The target is a 3-oxoacyl-[acyl-carrier-protein] reductase from Rotaria sordida, a type of enzyme used in fatty acid synthesis. The sequence here may cover only part of the protein.

Target sequence: MSRNALVTGAARGIGRAIALHLARDGLNVAVNDIKRSSSGLNKVHQEIEKMGRKSVAITADVSVDKEVETMMQNAAKELGSLDVVVANAGIAQVKPIVDITTEDWDKIFAVNTRGVFL

The starting design is a 67-residue minibinder: DDEFIERVARAVLDAIRAFDEADPDGTYVIKVPDDDDDDDDDDVVLFVGVLYRRNGRRLRIVIVVQN

In silico complex, binder last:
């Protein structure tokens, strides 16, 4: 059963809504956004804790591989593990989050129609 | 717009619940249309899958792609 999630881009909009819905469903949720959005991110963090779930707010630029590594380690440490990542950044910023090769990306895209990515 | 955001969040939650219920091993795509218009610019696509990290652990991932 998935217990611990990380949501990127969670300070507002779709990412915020995802984080709150996961917490309401009983998951512990680490939330991430860029430093400029830290005020909104902290509010989401506080809302999740008010629901009685564990949370941590982590500012990081997900386009920077080292910052993603640190973010993943901190989220796993604070929550105990990570079971699910919701990558709500643009498609170009997803690779550092999943830490996978170009071949692994091709496997993900092979289940989709070619037109979806073209 | 707030209704669309909520539909996207519910789709992500449902995908995560499916991991717990059926534990699907493949990857798949969920399209969340914004409305009935002819313009797909506001649609969201979810890429859902299982990936392996460097440490060998399995990770469930949902990638949210906005047009």
């Amino acid at each position: 059963m998935s217990r611990n999630a990380l949501v990127t881009g969670a300070a507002r909009g779709i990412g915020r809504a995802i984080a709150l819905h996961l917490a309401r469903d009983g998951l512990n949720v680490a939330v991430n956004d860029i430093k400029r959005s830290s005020s909104g991110l902290n509010k989401v963090h506080q809302e999740i804790e008010k629901m009685g779930r564990k949370s941590v707010a982590i500012t990081a630029d997900v386009s920077v591989d080292k910052e993603v590594e640190t973010m993943m380690q901190n989220a796993a440490k604070e929550l105990g593990s990570l079971d699910v990542v919701v990558a709500n950044a643009g498609i170009a910023q997803v690779k550092p989050i999943v830490d996978i090769t170009t071949e692994d990306w091709d496997k993900i895209f092979a289940v989709n129609t070619r037109g979806v990515f073209l | 717009d707030d209704e669309f955001i909520e539909r996207v969040a519910r789709a992500v939650l449902d995908a995560i619940r499916a991991f717990d219920e059926a534990d699907p091993d493949g990857t798949y795509v969920i399209k969340v249309p914004d409305d009935d218009d002819d313009d797909d610019d506001d649609d969201v696509v979810l890429f859902v899958g299982v990936l392996y990290r460097r440490n060998g652990r399995r990770l469930r991932i949902v990638i949210v792609v906005q047009n």

The site centres on a target strand, V84 to A87, flanked by one helix carrying I14, I18, H21, L22 and D25 and another carrying W105. The binder lays helix 1 against the former and pairs its strand 3 with the target strand.

All structures and binding effects below are computed predictions, and none is a laboratory measurement. Each variant is made from the running best, initially the starting design, and its changes carry forward only where stated.

## Variant 1: L13A, R54K

Binder L13 rests against target L22 and D25, while R54 has no stable contact. With L13A and R54K, predicted binding is about the same. Alanine only grazes target H21, L22 and D25, so the leucine's bulk seems dispensable.

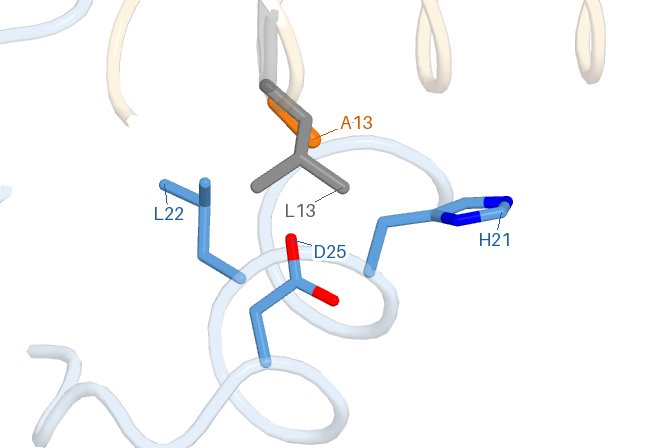
L13A near target H21, L22 and D25, with the old side chain gray, the new one orange and target residues blue. Dashes in these pictures mark polar contacts in a single prediction; the description keeps to bonds found in a majority of the models.

## Variant 2: F47L, Y52E

These changes replace strand 2 aromatics that have no regular target partner. The variant is expected to bind about as well as the running best. Binder L47 reaches target W105 and I108 without evident benefit, and E52 stays unengaged.

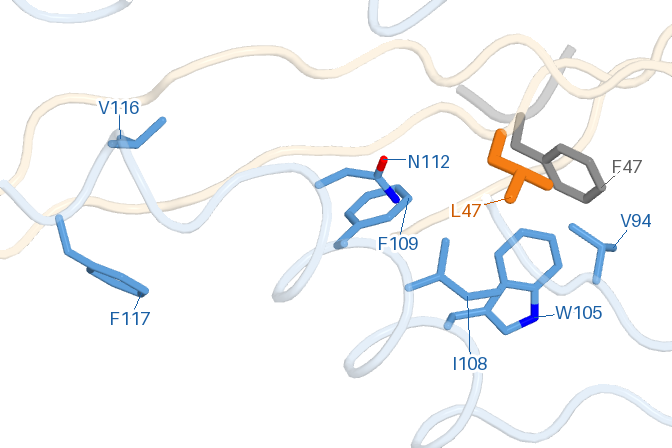
F47L with target W105, I108 and F109.

## Variant 3: V44Y, F47R

Binder V44 brushes target I14, and F47 lacks a lasting contact. Replacing them with tyrosine and arginine is expected to give a much weaker binder. The tyrosine settles against target I14, the arginine finds no partner, and the pose shifts. A charge near hydrophobic target surface may be costly, but either change could be responsible.

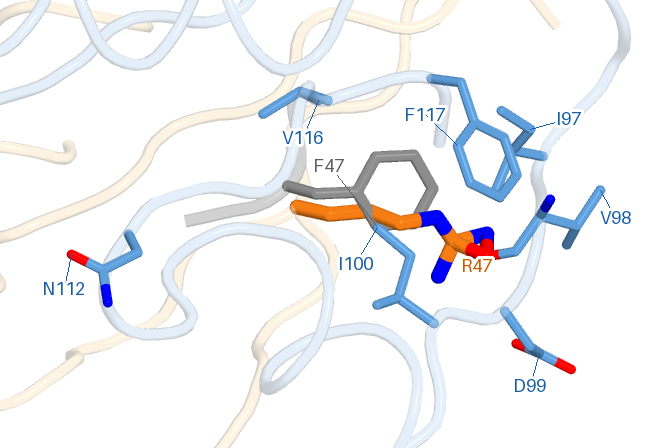
F47R with target I97, V98, D99 and I100.

## Variant 4: I5A, R54K

I5A trims a helix residue lying on target G13 and I14, and R54K alters an unengaged position. Expected binding hardly moves. Alanine still meets target I14, and binder V8 joins it there, perhaps making up for the lost bulk.

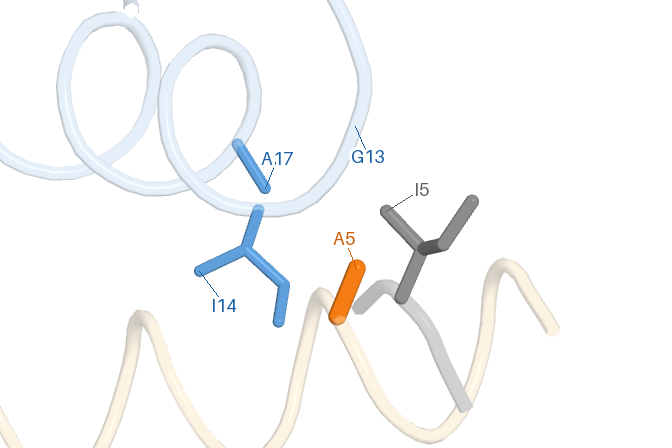
I5A beside target G13, I14 and A17.

## Variant 5: T27V, V44G, L51I

Of these binder positions, only V44 touches the target, lightly, at I14. A much weaker binder is expected. V27 gains target W105, but G44 and I51 make no stable contact, and binder I16 leaves target L22. Glycine is a poor strand former and may loosen strand 2.

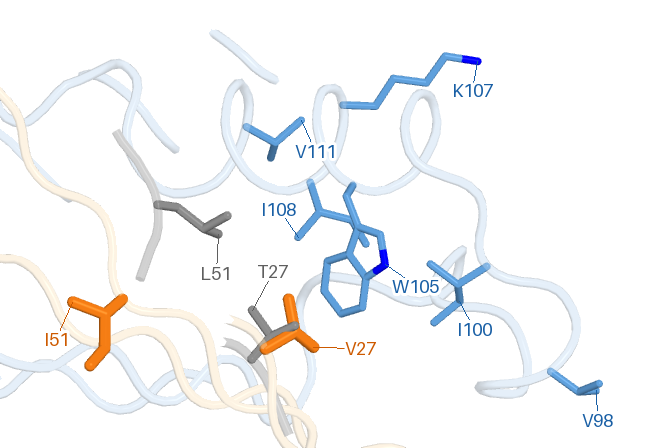
T27V and L51I with target V98, W105 and I108.

## Variant 6: R17K, D20S, V64D

Binder R17 forms a salt bridge with target D25, and D20 touches target M1. Binder V64 shares a backbone hydrogen bond with target A87 and leans on N88. The variant is expected to be a far weaker binder, and it cannot be placed reliably on the target. Burying aspartate at the strand pairing is a plausible cause, though it is not tested alone.

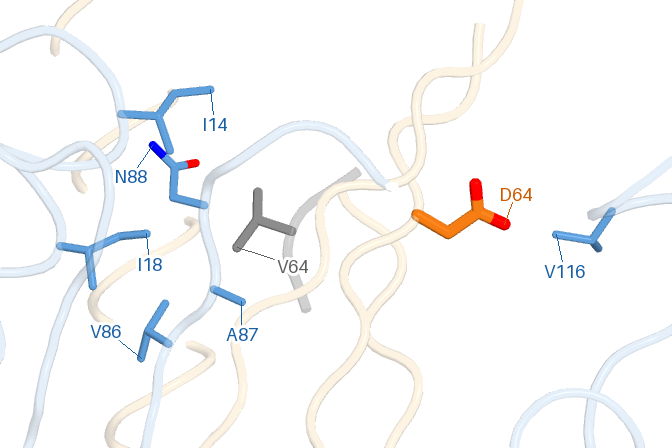
V64D laid onto the earlier design's pose, with target V86, A87 and N88.

## Variant 7: V12L, L13F, I63V

Binder V12 sits on target I18 and V86, L13 on target L22 and D25, and I63 on target W105. This combination is expected to be a weaker binder. L12 keeps its partners, F13 adds target L27, and V63 moves to target F109 and N112. Other helix contacts rearrange, suggesting that the larger side chains disturb its seating.

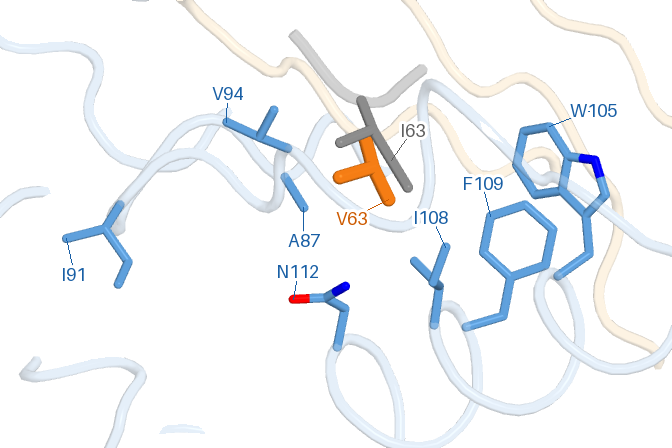
I63V with target W105, F109 and N112.

## Variant 8: T27Q, R54K

Neither binder T27, in a loop, nor R54 holds on to the target. Predicted binding stays level after both changes. Glutamine reaches target W105 and lysine skims target F117, contacts that apparently add little.

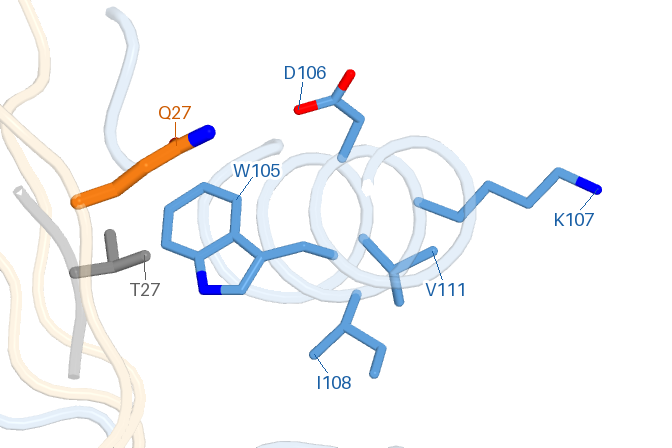
T27Q near target W105 and I108.

## Variant 9: A9Y, V12W, I61Y

Aromatics replace binder A9, which faces target A17, I18 and H21, V12, which faces target I18 and V86, and I61, which lies on target V85. The result is expected to be a much weaker binder. No dependable pose emerges, probably because these closely fitted surfaces cannot take all the rings.

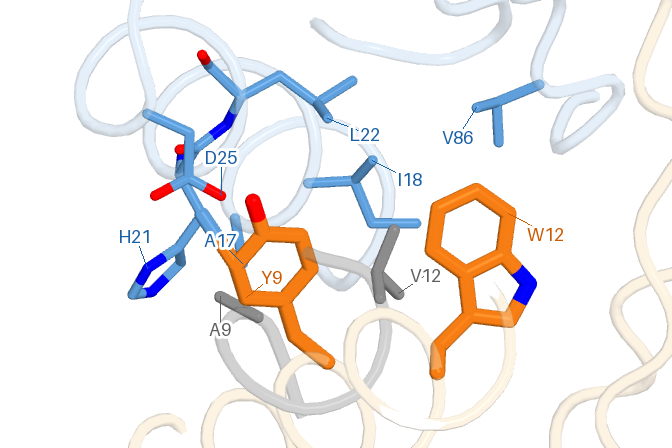
A9Y and V12W with target A17, I18, H21 and V86.

## Variant 10: R60I, I63D

Binder R60 pairs its backbone with target D83 and V85 and lies against V84, while binder I63 touches target W105. This variant is expected to be a stronger binder and becomes the running best, carrying both changes forward.

I60 keeps the same contacts, D63 meets target V94, and the pose shifts. Binder Y52 now rests on target T102 and W105 and hydrogen bonds to D106. Isoleucine suits a strand beside a valine, and the newly engaged tyrosine probably helps, but neither change can take sole credit.

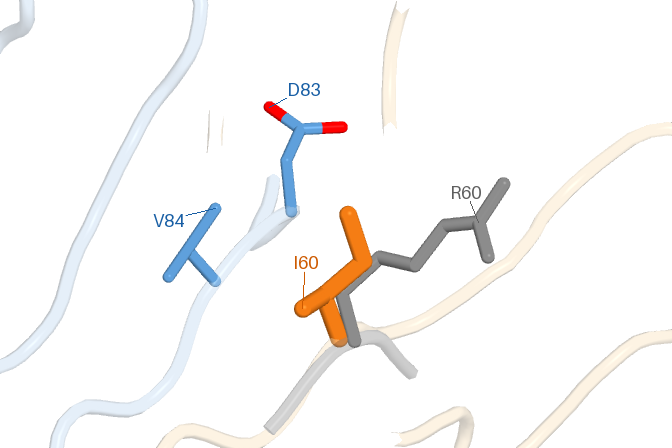
R60I with target D83 and V84, the old binder laid onto the new pose.

## Variant 11: Y52E, Q66R

Binder Y52 contacts target T102, W105, D106 and F109, whereas Q66 has no stable partner. The pair is expected to make a weaker binder. R66 hydrogen bonds to target N88, but E52 disengages and binder R54 loses a salt bridge to target D106. Y52E was tolerated in variant 2, so the tyrosine seems to matter once the pose puts it in the interface.

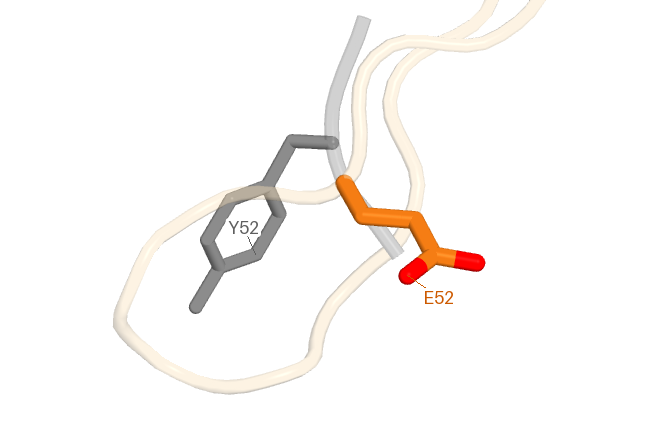
Y52E, the old binder laid onto the new pose, with no target residue close enough to draw.

## Variant 12: D25P, D63I

The binder's own D25 is a loop residue without a target partner, and D63 touches target V94. With proline and isoleucine there, a weaker binder is expected. I63 returns to target W105 and adds I108, while binder Y52 loses target T102 and W105. This suggests that D63 supports the new pose, although the proline could also contribute.

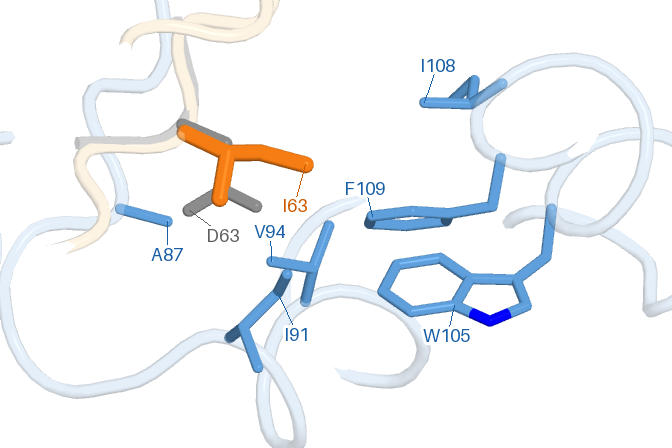
D63I with target V94, W105 and I108, the old binder laid onto the new pose.

## Variant 13: R17K, V64T

R17K alters the residue bridging to target D25, and V64T adds a hydroxyl beside target A87 and N88. The variant is expected to be a much weaker binder. The salt bridge disappears, threonine only brushes its former partners, and the pose moves. Preserving charge or shape alone seems insufficient in at least one of these positions.

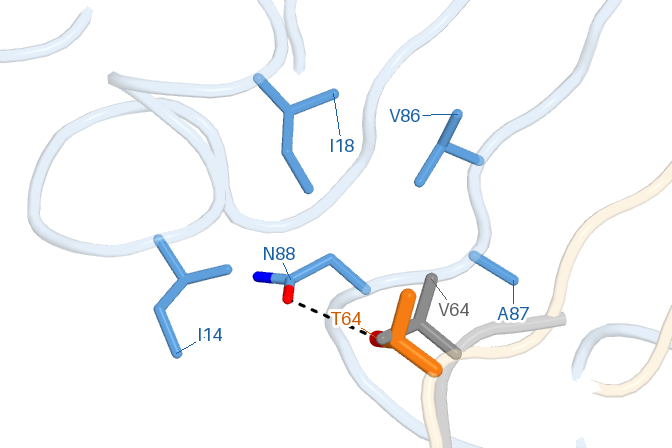
V64T with target V86, A87 and N88.

## Variant 14: L51F, Y52L

Binder L51 touches target V98, and Y52 lies by target W105, bonded to D106. Changing both is expected to yield a weaker binder. In a shifted pose, F51 meets target I100, D104 and I108, L52 disengages, and binder R54 loses its salt bridge. Leucine lacks tyrosine's ring and hydroxyl, which may explain the loss.

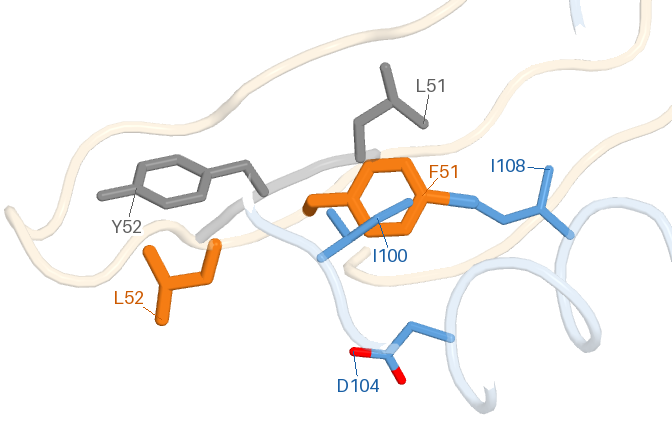
L51F and Y52L with target I100, D104 and I108, the old binder laid onto the new pose.

## Variant 15: V12Y, L13N, R54H

Binder V12 contacts target I18 and V86, L13 touches target D25, and R54 pairs with target D106. A far weaker binder is expected here. Y12 retains its partners, N13 meets target H21 and L22, and H54 moves to target W105. Target D106 loses both the salt bridge and its bond to binder Y52, a likely cost alongside crowding at position 12.

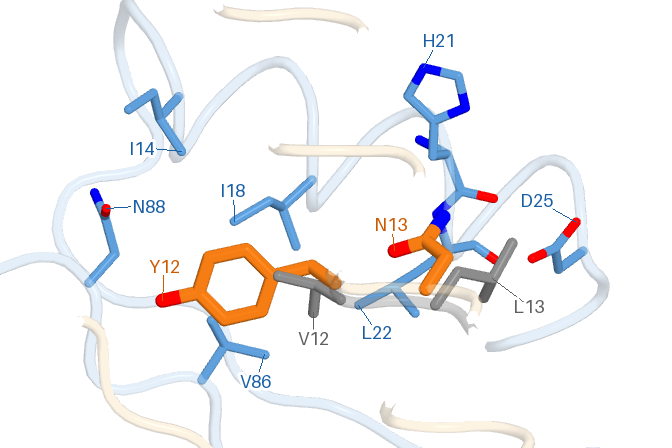
L13N and V12Y with target I18, H21, L22 and V86.

## Variant 16: E6R, L59A, V64F

Binder E6 hydrogen bonds to target H21, L59 spans target L82 to V85 and W105, and V64 pairs with target A87. Together the changes are expected to give a much weaker binder. R6 disengages, A59 keeps only target D83, and F64 touches target I18, V86 and N88 but loses the backbone bond. Disturbing both ends of the paired strand probably unseats it.

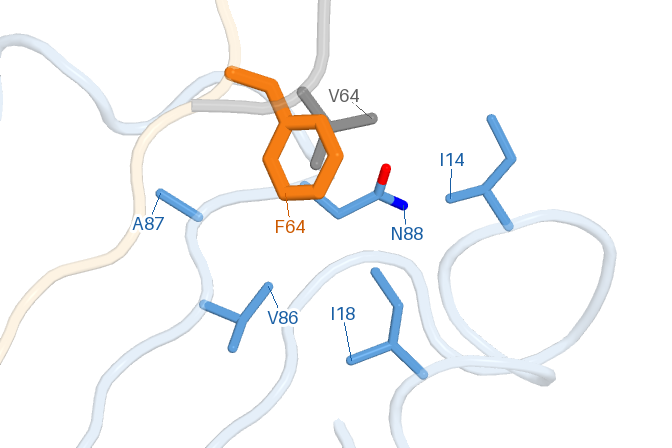
V64F with target I18, V86, A87 and N88.

## Variant 17: I5K, E6N, V62I

Binder I5 lies on target G13 and I14, and E6 bonds to target H21. Binder V62 pairs with target V85 and A87 while touching V86. The variant is expected to be a stronger binder, and all its changes join the running best.

The new residues keep those partners, though N6 lacks the hydrogen bond. Binder I16 regains target L22, and D20 trades a salt bridge with target R3 for contacts with target M1 and S2. Isoleucine may fill the space over target V86 better, but the contributions cannot be separated.

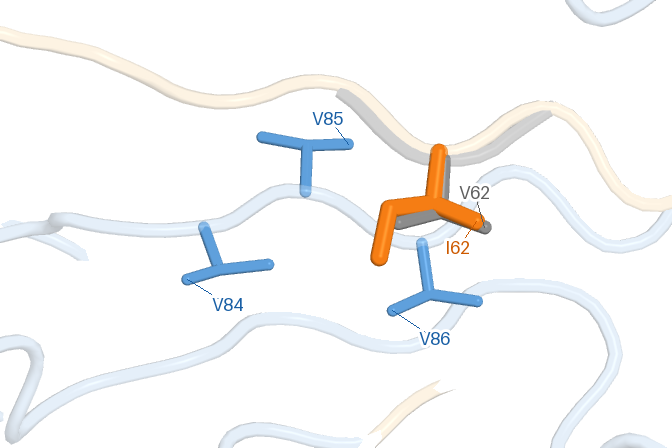
V62I with target V84, V85 and V86.

## Variant 18: K5I, R53L, N55D

Binder K5 touches target G13 and I14, while R53 and N55 have no lasting contacts. These changes are expected to make a weaker binder. I5 keeps target I14, L53 finds target F109, and D55 stays unengaged. The pose shifts and binder Y52 leaves target W105, so the new leucine may favor a competing arrangement.

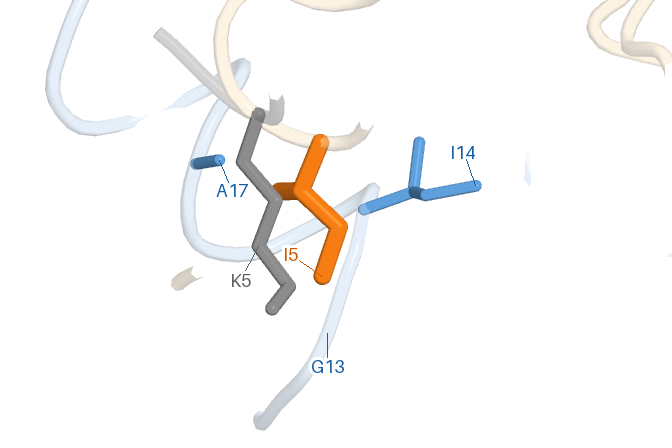
K5I beside target G13, I14 and A17.

## Variant 19: V8A, V12I, R57P

Binder V8, V12 and R57 rest on target I14, I18 and F109, respectively. The variant is expected to be a far weaker binder, and its placement is too uncertain to read contacts from. Proline removes a backbone hydrogen bond donor and may distort strand 3, though the helix changes could matter too.

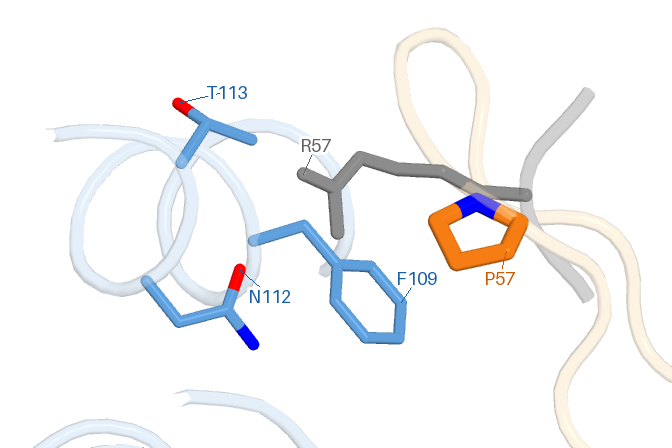
R57P laid onto the earlier design's pose, with target F109, N112 and T113.

## What the predictions favor

The best design overall is variant 17, which carries I5K, E6N, R60I, V62I and I63D and is expected to be a stronger binder than the start. Its interface is predicted with confidence.

Final sequence: DDEFKNRVARAVLDAIRAFDEADPDGTYVIKVPDDDDDDDDDDVVLFVGVLYRRNGRRLIIIDVVQN

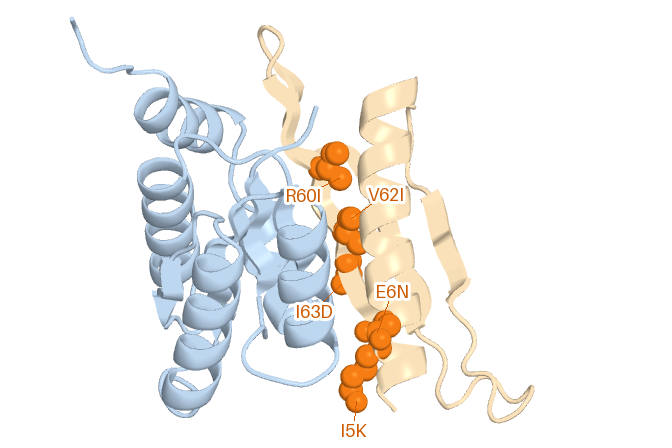
The whole final complex, with the target pale blue, the binder pale orange and side chains that differ from the start as orange spheres.

The predictions favor a hydrophobic binder strand, with L59, I60, I62 and V64, paired along target D83 to A87. Aspartate at binder position 63 accompanies the pose in which Y52 rests on target W105 and both Y52 and R54 bond to target D106. That pose appears to want tyrosine and arginine there.

On binder helix 1, they favor compact A9 and V12 against target I18, hydrophobic I16 against target L22, and R17 opposite target D25. Binder positions 5 and 13 tolerate alanine, at least in the starting pose.

They disfavor enlarging binder positions 9 and 12, replacing V64 with a polar or bulky residue, putting glycine or proline in the strands, and gaining hydrophobic contacts that displace Y52. Because every variant combines changes, these preferences are inferences, best supported where a pattern recurs, as at positions 12, 52 and 64.